Client: The target is a glyoxalase from Lachnospiraceae, possibly one domain of it, and the binder is an antibody Fv.
Target: MVYDKKVLQVFLKNQGKLFDESVADSLEEADEFLDDCCAQVCDSKKALVKYMKDNLDCGGMSDSEILDSAEVFDIGDGRYLVVEG
Starting design, heavy chain then light chain: VH: EVQLVESGGALVQPGRSLRLSCAASGFTGRILFMHWVRQAPGKGLEWVSGILWFRGRTGYADSVKGRFTISRDNAKNSLYLQVNSLRAEDTALYYCVKQGTYGRLSGSGLDGGMYWGQGTLVTVSS VL: DIVMTQFPLSLPVTPGEPASISCRSSQSLLDKYGRNLLDWYLQKPGQSPQLLIYLASNRASGVPDRFSGSGSGTDFTLKISRVEAEDVGVYYCMQSLSSRTFGQGTRLEIK

Backbone model:
Amino acid sequence: MVYDKKVLQVFLKNQGKLFDESVADSLEEADEFLDDCCAQVCDSKKALVKYMKDNLDCGGMSDSEILDSAEVFDIGDGRYLVVEG
Amino acid sequence: EVQLVESGGALVQPGRSLRLSCAASGFTGRILFMHWVRQAPGKGLEWVSGILWFRGRTGYADSVKGRFTISRDNAKNSLYLQVNSLRAEDTALYYCVKQGTYGRLSGSGLDGGMYWGQGTLVTVSS
Amino acid sequence: DIVMTQFPLSLPVTPGEPASISCRSSQSLLDKYGRNLLDWYLQKPGQSPQLLIYLASNRASGVPDRFSGSGSGTDFTLKISRVEAEDVGVYYCMQSLSSRTFGQGTRLEIK
């Protein structure tokens, strides 16, 4: 299992904000999906903003706009998951 | 640029079968959801079937359940629709369709909504 | 099965004038994220449908700003502020909350 259970549970609950149908329906399916698309776990808000700016075209987005992006999932423990659609 | 090219449409008698194909190319992101949508001559649009590319999960309109089968081939980036027990009411132009996502930073360059090929014509006539 | 109903079914317009097309769903199209899963498509003569508006109000890339979408829940409107000759075709609304269903289409014609 590439991703920890808390990350997977947050993705399963919230995947619909990025996709209009479920892409995963179990922890195993979520782990396989996130691994397949190389989803990134960032250990802080600062790390998230840096990751997004370094690796994705954020085009002058504010930190607040980045955090509100459909690609960004707040894990709830200070970490963030980035899933490219 | 995303390109969807359908093939396999033909003139056939009722009760016969066809296999429709769609070649997908020009993607910069993942192919996640694809669909078949049909349009009878001079009529509106009807969703027929959809597939989640990643795990092959499928859905069908009630009008085609049990007769039509959607599938894909990852190696060929191809979508298929097996259309069996064809009826006159199945006469239509069949479109291959790719679904976008709601991300602001989509690598595919596609917004939400659906993106359509040119269609392949199925005519069912006695 | 969500039924989508469009009005009018036929819409003759004079170039340069506004046009308005209505779409009503048999049930709310709001999802749990507060979004309306309603898209608008234009099918020009002899062409496949093309996306105009997604999530009720967002213009797709390359769509002129004379097109706008509004509405929520069960009632939606597509507006064209000034109709041009290239806007001729059939306009469809589509819901994606449960499966996918289309309105009957609105044929826009210019005299």
The structures here are computer models and every binding outcome is a prediction scored from them, not a measurement.

Client: Counting residues straight along each chain, the first trial puts glutamate in place of heavy-chain Tyr102, in CDR-H3. How do you categorise that mutation?

Consultant: Affinity-reducing, by prediction, so the starting design stays the best design so far. Tyr102 lies against the target's Leu18, Phe19 and Asp20, and its backbone hydrogen-bonds with the backbone of Leu18. With glutamate, the model no longer places this residue reliably. A likely reason is that a negative charge suits neither the greasy Leu18 and Phe19 nor the acidic Asp20.

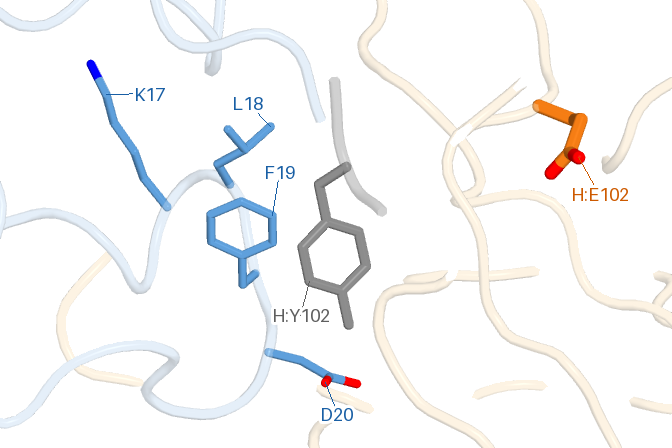
Close-up of glutamate in place of heavy-chain Tyr102, laid onto the earlier design's pose, with the old side chain gray, the new one orange and the target's Lys17, Leu18, Phe19 and Asp20 blue. Each close-up shows one of several predicted models, with close polar atoms joined by dashes; some don't hold up in repeat predictions, and the text doesn't count them.

Client: The next trial changes three light-chain residues together: glutamine in place of Lys32 and phenylalanine in place of Tyr33, both in CDR-L1, and tyrosine in place of Arg100, in CDR-L3. Tighter, looser or the same?

Consultant: Tighter, by prediction, and all three mutations carry forward. Gln32 keeps the side-chain hydrogen bond to the backbone of the target's Lys13. Phe33 still packs against Asn14, Gly16 and Lys17, but gives up tyrosine's hydrogen bond to the Gly16 backbone. Tyr100 swaps arginine's salt bridges with Asp20 and Glu21 for a hydrogen bond and packing on Glu21. Removing a positive charge near Lys13 may help, but the trial can't say which mutation matters.

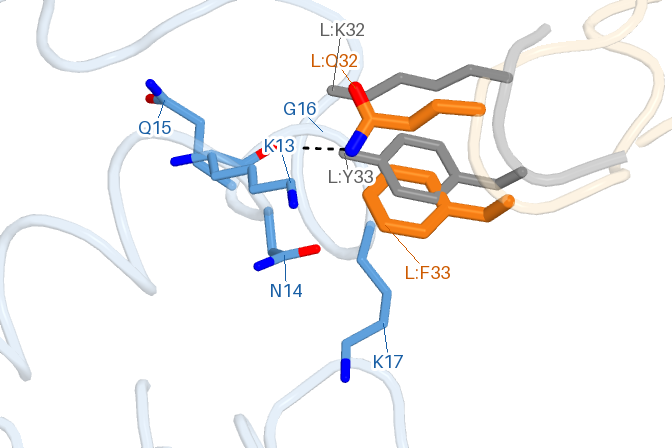
Close-up of phenylalanine in place of light-chain Tyr33 and glutamine in place of light-chain Lys32, with the target's Lys13, Asn14, Gln15, Gly16 and Lys17.

Client: How does lysine in place of heavy-chain Arg30, in CDR-H1, change engagement with the target?

Consultant: It is predicted to leave engagement about unchanged, so the mutation isn't kept. Arg30 forms a salt bridge with the target's Asp36 and rests on Cys37. Lys30 keeps the salt bridge and adds a hydrogen bond to the Asp36 backbone, but loses the Cys37 contact. Either residue supplies the positive charge that Asp36 plausibly favors.

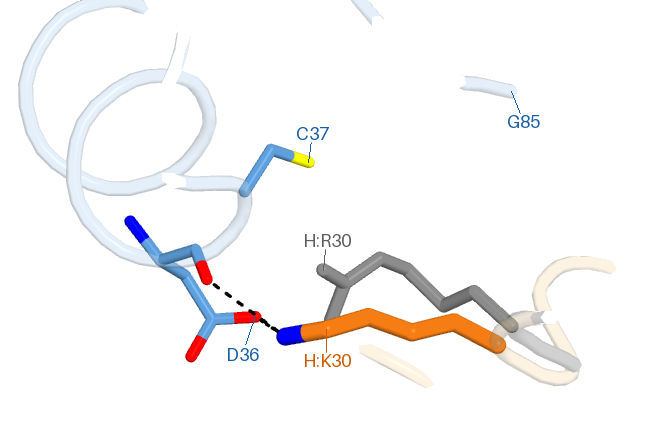
Close-up of lysine in place of heavy-chain Arg30, with the target's Asp36, Cys37 and Gly85.

Client: Categorise asparagine in place of heavy-chain Thr101, in CDR-H3.

Consultant: Affinity-neutral, as predicted, and the best design so far keeps threonine. Thr101 touches the target's Leu18, Phe19 and Gly85; Asn101 holds on to Leu18 and Gly85 but loses Phe19. Both side chains are small and polar, which may be why the swap costs little.

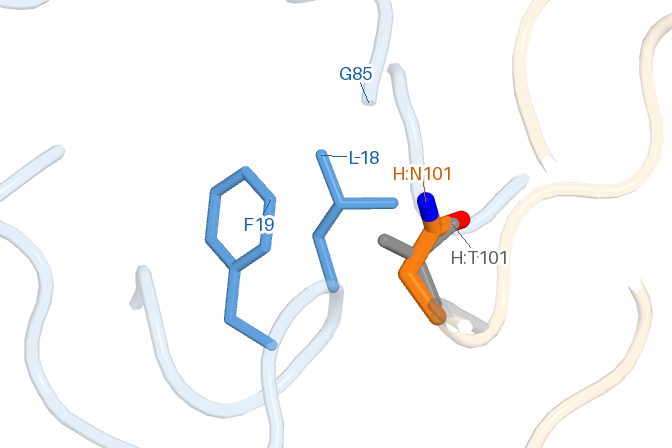
Close-up of asparagine in place of heavy-chain Thr101, with the target's Leu18, Phe19 and Gly85.

Client: Now glutamate in place of heavy-chain Phe33, in CDR-H1. What is the verdict?

Consultant: Looser, by prediction; Phe33 stays. The phenylalanine packs on the target's Glu21 and Val23. Glu33 still touches Glu21, but brings a negative charge close to both Asp20 and Glu21, and the Val23 contact goes. Light-chain Ser96 and Tyr100 gain hydrogen bonds to Asp20, which evidently don't compensate. Repulsion between like charges is the probable cause.

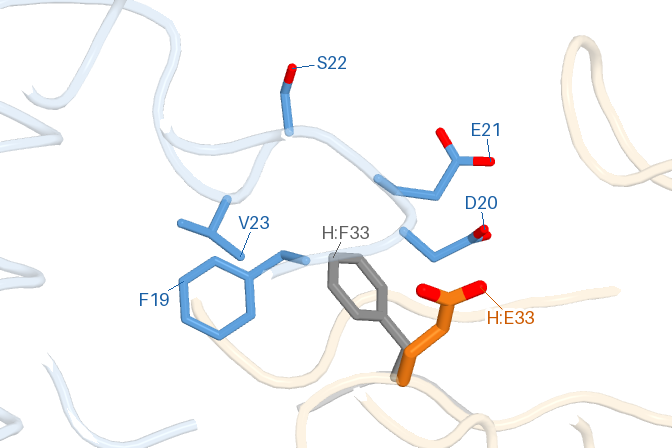
Close-up of glutamate in place of heavy-chain Phe33, with the target's Phe19, Asp20, Glu21, Ser22 and Val23.

Client: Another triple: lysine in place of heavy-chain Gln99, in CDR-H3, tryptophan in place of light-chain Arg35, in CDR-L1, and asparagine in place of light-chain Tyr100. How does engagement change?

Consultant: It is predicted to weaken greatly, and none of the three is kept. Lys99 trades glutamine's hydrogen bond to the target's Asp20 for salt bridges with Asp20 and Glu21. Meanwhile Trp35 has only slight contact with Gly16 and Lys17, where Arg35 hydrogen-bonds to both backbones, and Asn100 loses Tyr100's hold on Glu21. The losses on the light chain probably outweigh the new charge pairs, though the blame can't be divided.

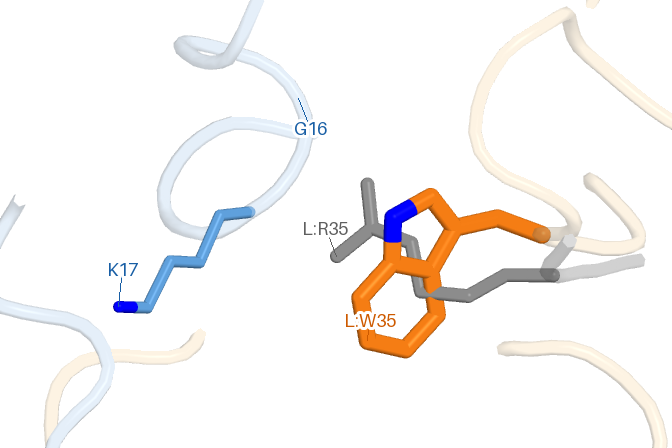
Close-up of tryptophan in place of light-chain Arg35, the old binder laid onto the new pose, with the target's Gly16 and Lys17.

Client: Categorise this combination: histidine in place of heavy-chain Gln99, phenylalanine in place of heavy-chain Tyr102, and asparagine in place of light-chain Arg35.

Consultant: Strongly affinity-reducing, by prediction, so the best design so far is unchanged. The whole binder shifts on the target. Phe102 leaves Leu18, Phe19 and Asp20 for Glu71, Glu84 and Gly85, while His99 and Asn35 keep only marginal contact with Asp20 and Lys17. Losing several polar contacts at once may release the original pose, but no single mutation can be held responsible.

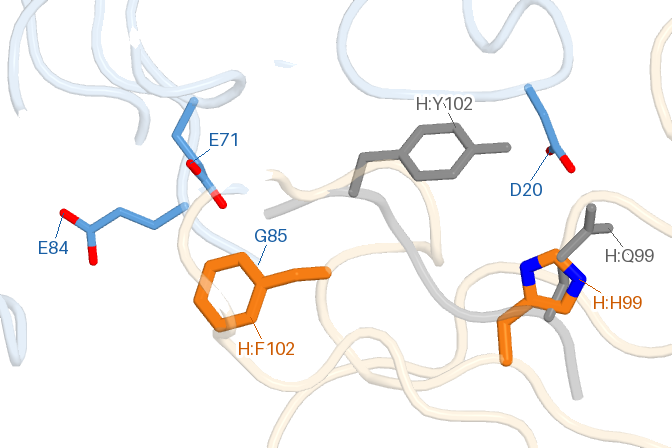
Close-up of phenylalanine in place of heavy-chain Tyr102 and histidine in place of heavy-chain Gln99, the old binder laid onto the new pose, with the target's Asp20, Glu71, Glu84 and Gly85.

Client: Back to heavy-chain Phe33, this time with tryptophan. Tighter, looser or the same?

Consultant: Looser, by prediction, and phenylalanine stays again. Trp33 keeps its packing on the target's Glu21 and gains a hydrogen bond to the Ser22 backbone, but loses Val23. The larger ring system may simply fit this spot less well.

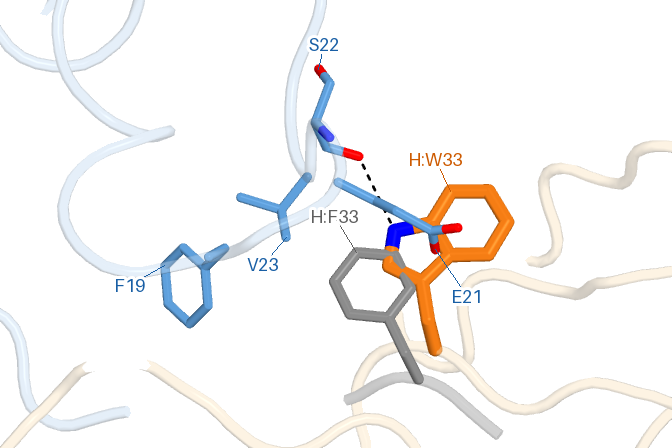
Close-up of tryptophan in place of heavy-chain Phe33, with the target's Phe19, Glu21, Ser22 and Val23.

Client: How does serine in place of heavy-chain Leu105, in CDR-H3, change engagement?

Consultant: It is predicted to weaken it, so leucine remains. Leu105 packs on the target's Met52, Leu56, Cys58 and Glu71, and its backbone hydrogen-bonds to Glu71. Ser105 retains only that backbone bond. The small, polar side chain presumably can't replace leucine's greasy contact.

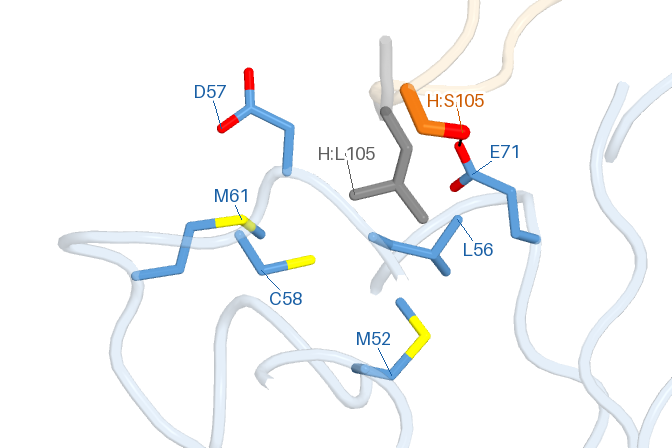
Close-up of serine in place of heavy-chain Leu105, with the target's Met52, Leu56, Asp57, Cys58, Met61 and Glu71.

Client: Categorise phenylalanine in place of heavy-chain Trp53, in CDR-H2.

Consultant: Affinity-enhancing, by prediction, and Phe53 joins the best design so far. Neither the tryptophan nor the phenylalanine has a lasting contact with the target. Nearby, heavy-chain Arg57 gains a hydrogen bond to the target's Ser22, but the contacts don't really explain the gain.

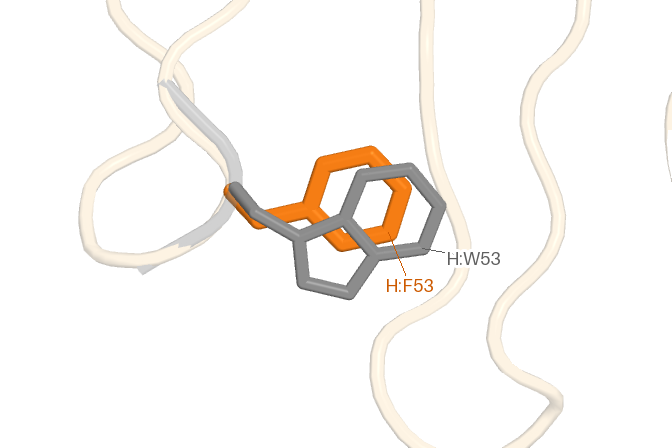
Close-up of phenylalanine in place of heavy-chain Trp53, where no target residue is close enough to be drawn.

Client: And valine in place of heavy-chain Tyr102?

Consultant: Much looser, by prediction; tyrosine stays. Before the mutation, Tyr102 packs on the target's Leu18, Phe19 and Asp20, hydrogen-bonds to Asp20 and pairs with the Leu18 backbone. Val102 keeps only packing on Leu18, and the backbone bonds from Arg104 and Leu105 to Glu71 vanish too. Valine has neither an aromatic ring nor a hydroxyl, which probably accounts for much of the loss.

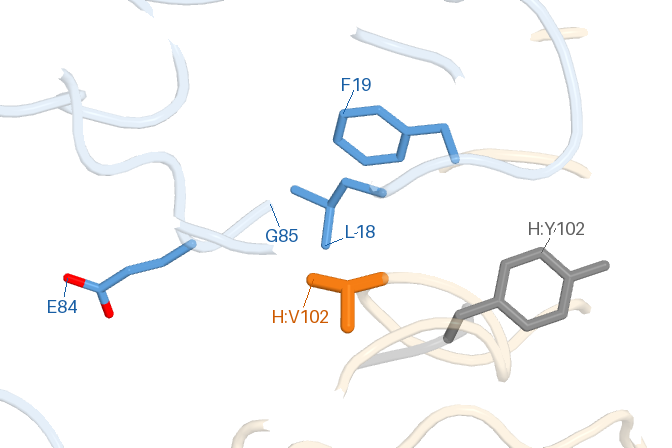
Close-up of valine in place of heavy-chain Tyr102, the old binder laid onto the new pose, with the target's Leu18, Phe19, Glu84 and Gly85.

Client: How does glutamate in place of heavy-chain Arg55, in CDR-H2, change engagement?

Consultant: It is predicted to weaken it severely, and arginine is retained. Arg55 forms salt bridges with the target's Glu29 and Glu32. Glu55 puts a negative charge beside those same two acids, so attraction likely becomes repulsion.

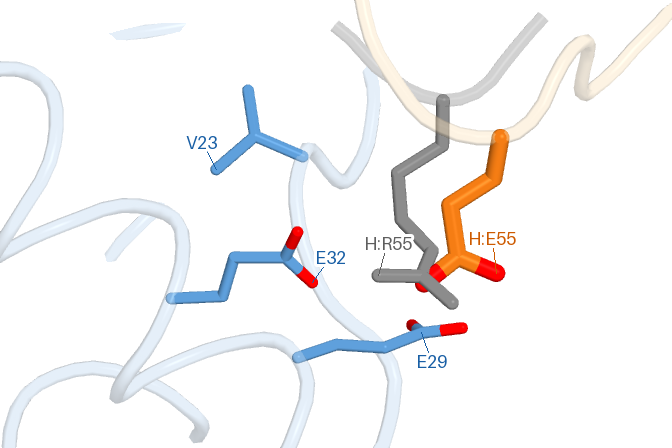
Close-up of glutamate in place of heavy-chain Arg55, with the target's Val23, Glu29 and Glu32.

Client: Categorise isoleucine in place of heavy-chain Arg104, in CDR-H3.

Consultant: Affinity-neutral, by prediction, so Arg104 stays. Its contact is a hydrogen bond from its own backbone to the target's Glu71, and Ile104 keeps it while adding packing on Met61 and Ser69. Since the bond doesn't rely on the side chain, the tolerance is understandable.

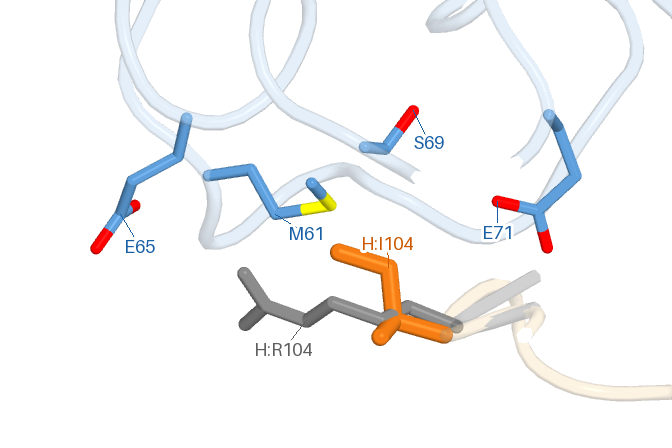
Close-up of isoleucine in place of heavy-chain Arg104, with the target's Met61, Glu65, Ser69 and Glu71.

Client: Next, three together: lysine in place of heavy-chain Arg30, glycine in place of heavy-chain Phe33, and lysine in place of light-chain Phe33. Verdict?

Consultant: Much looser, by prediction, and none is kept. The model can't settle any of the three residues against the target. Lysine at heavy-chain position 30 is about neutral alone, so suspicion falls on the other two, which remove aromatic packing: heavy-chain Phe33 from Glu21 and Val23, light-chain Phe33 from Asn14, Gly16 and Lys17. Their shares can't be separated.

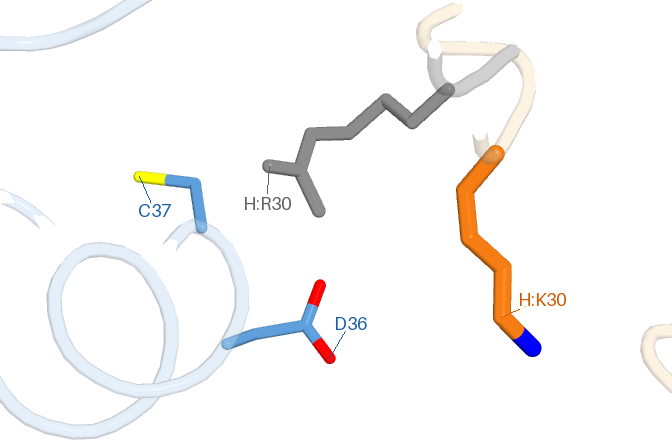
Close-up of lysine in place of heavy-chain Arg30, laid onto the earlier design's pose, with the target's Asp36 and Cys37.

Client: How does phenylalanine in place of heavy-chain Leu52, in CDR-H2, change engagement?

Consultant: It is predicted to strengthen it, and Phe52 is carried forward. Leu52 packs on the target's Val23; Phe52 reaches both Val23 and Phe33. Arg55 also gains a hydrogen bond to the Glu29 backbone, while Tyr102 loses its contact with Phe19. The larger aromatic side chain probably covers more greasy surface.

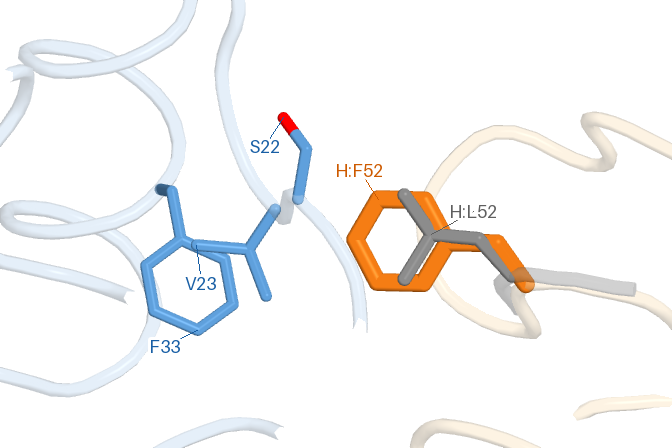
Close-up of phenylalanine in place of heavy-chain Leu52, with the target's Ser22, Val23 and Phe33.

Client: Which design finishes as the overall best?

Consultant: That last one, predicted to bind far better than the start. It carries Phe52 and Phe53 in the heavy chain, and Gln32, Phe33 and Tyr100 in the light chain.
Final design, heavy chain then light chain: VH: EVQLVESGGALVQPGRSLRLSCAASGFTGRILFMHWVRQAPGKGLEWVSGIFFFRGRTGYADSVKGRFTISRDNAKNSLYLQVNSLRAEDTALYYCVKQGTYGRLSGSGLDGGMYWGQGTLVTVSS VL: DIVMTQFPLSLPVTPGEPASISCRSSQSLLDQFGRNLLDWYLQKPGQSPQLLIYLASNRASGVPDRFSGSGSGTDFTLKISRVEAEDVGVYYCMQSLSSYTFGQGTRLEIK

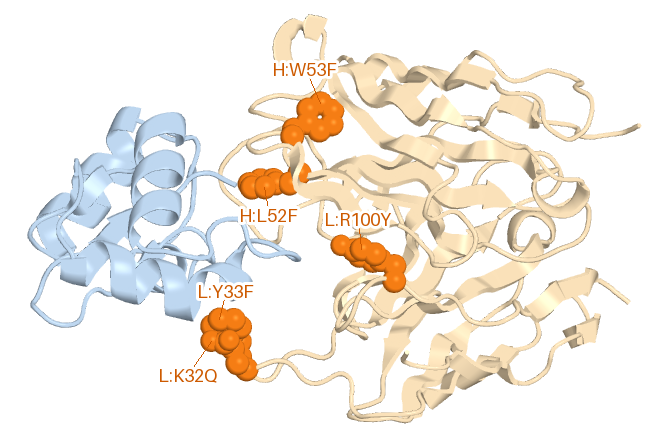
The whole final complex, target pale blue and binder pale orange, with the side chains that differ from the start as orange spheres.

Client: What does this target want from a binder?

Consultant: The predictions favor greasy side chains facing its greasy patches and positive charge facing its acids. In the heavy chain, keep phenylalanine at 33 by Glu21 and Val23, since glutamate and tryptophan both do worse there. Put phenylalanine at 52 against Val23 and Phe33, and leucine at 105 near Met52 and Leu56. Keep tyrosine at 102, beside Leu18 and Asp20.

Arginine at 55 answers Glu29 and Glu32, so avoid an acid there. At 30, arginine or lysine can serve Asp36. Positions 101 and 104 tolerate the single changes tried, and phenylalanine at 53 helps for reasons the contacts don't show.

Evidence for the light chain is less certain, because its mutations always come in groups. Glutamine at 32, phenylalanine at 33 and tyrosine at 100 are favored as a set. Arginine at 35, like heavy-chain Gln99, looks worth keeping, but neither is tested alone.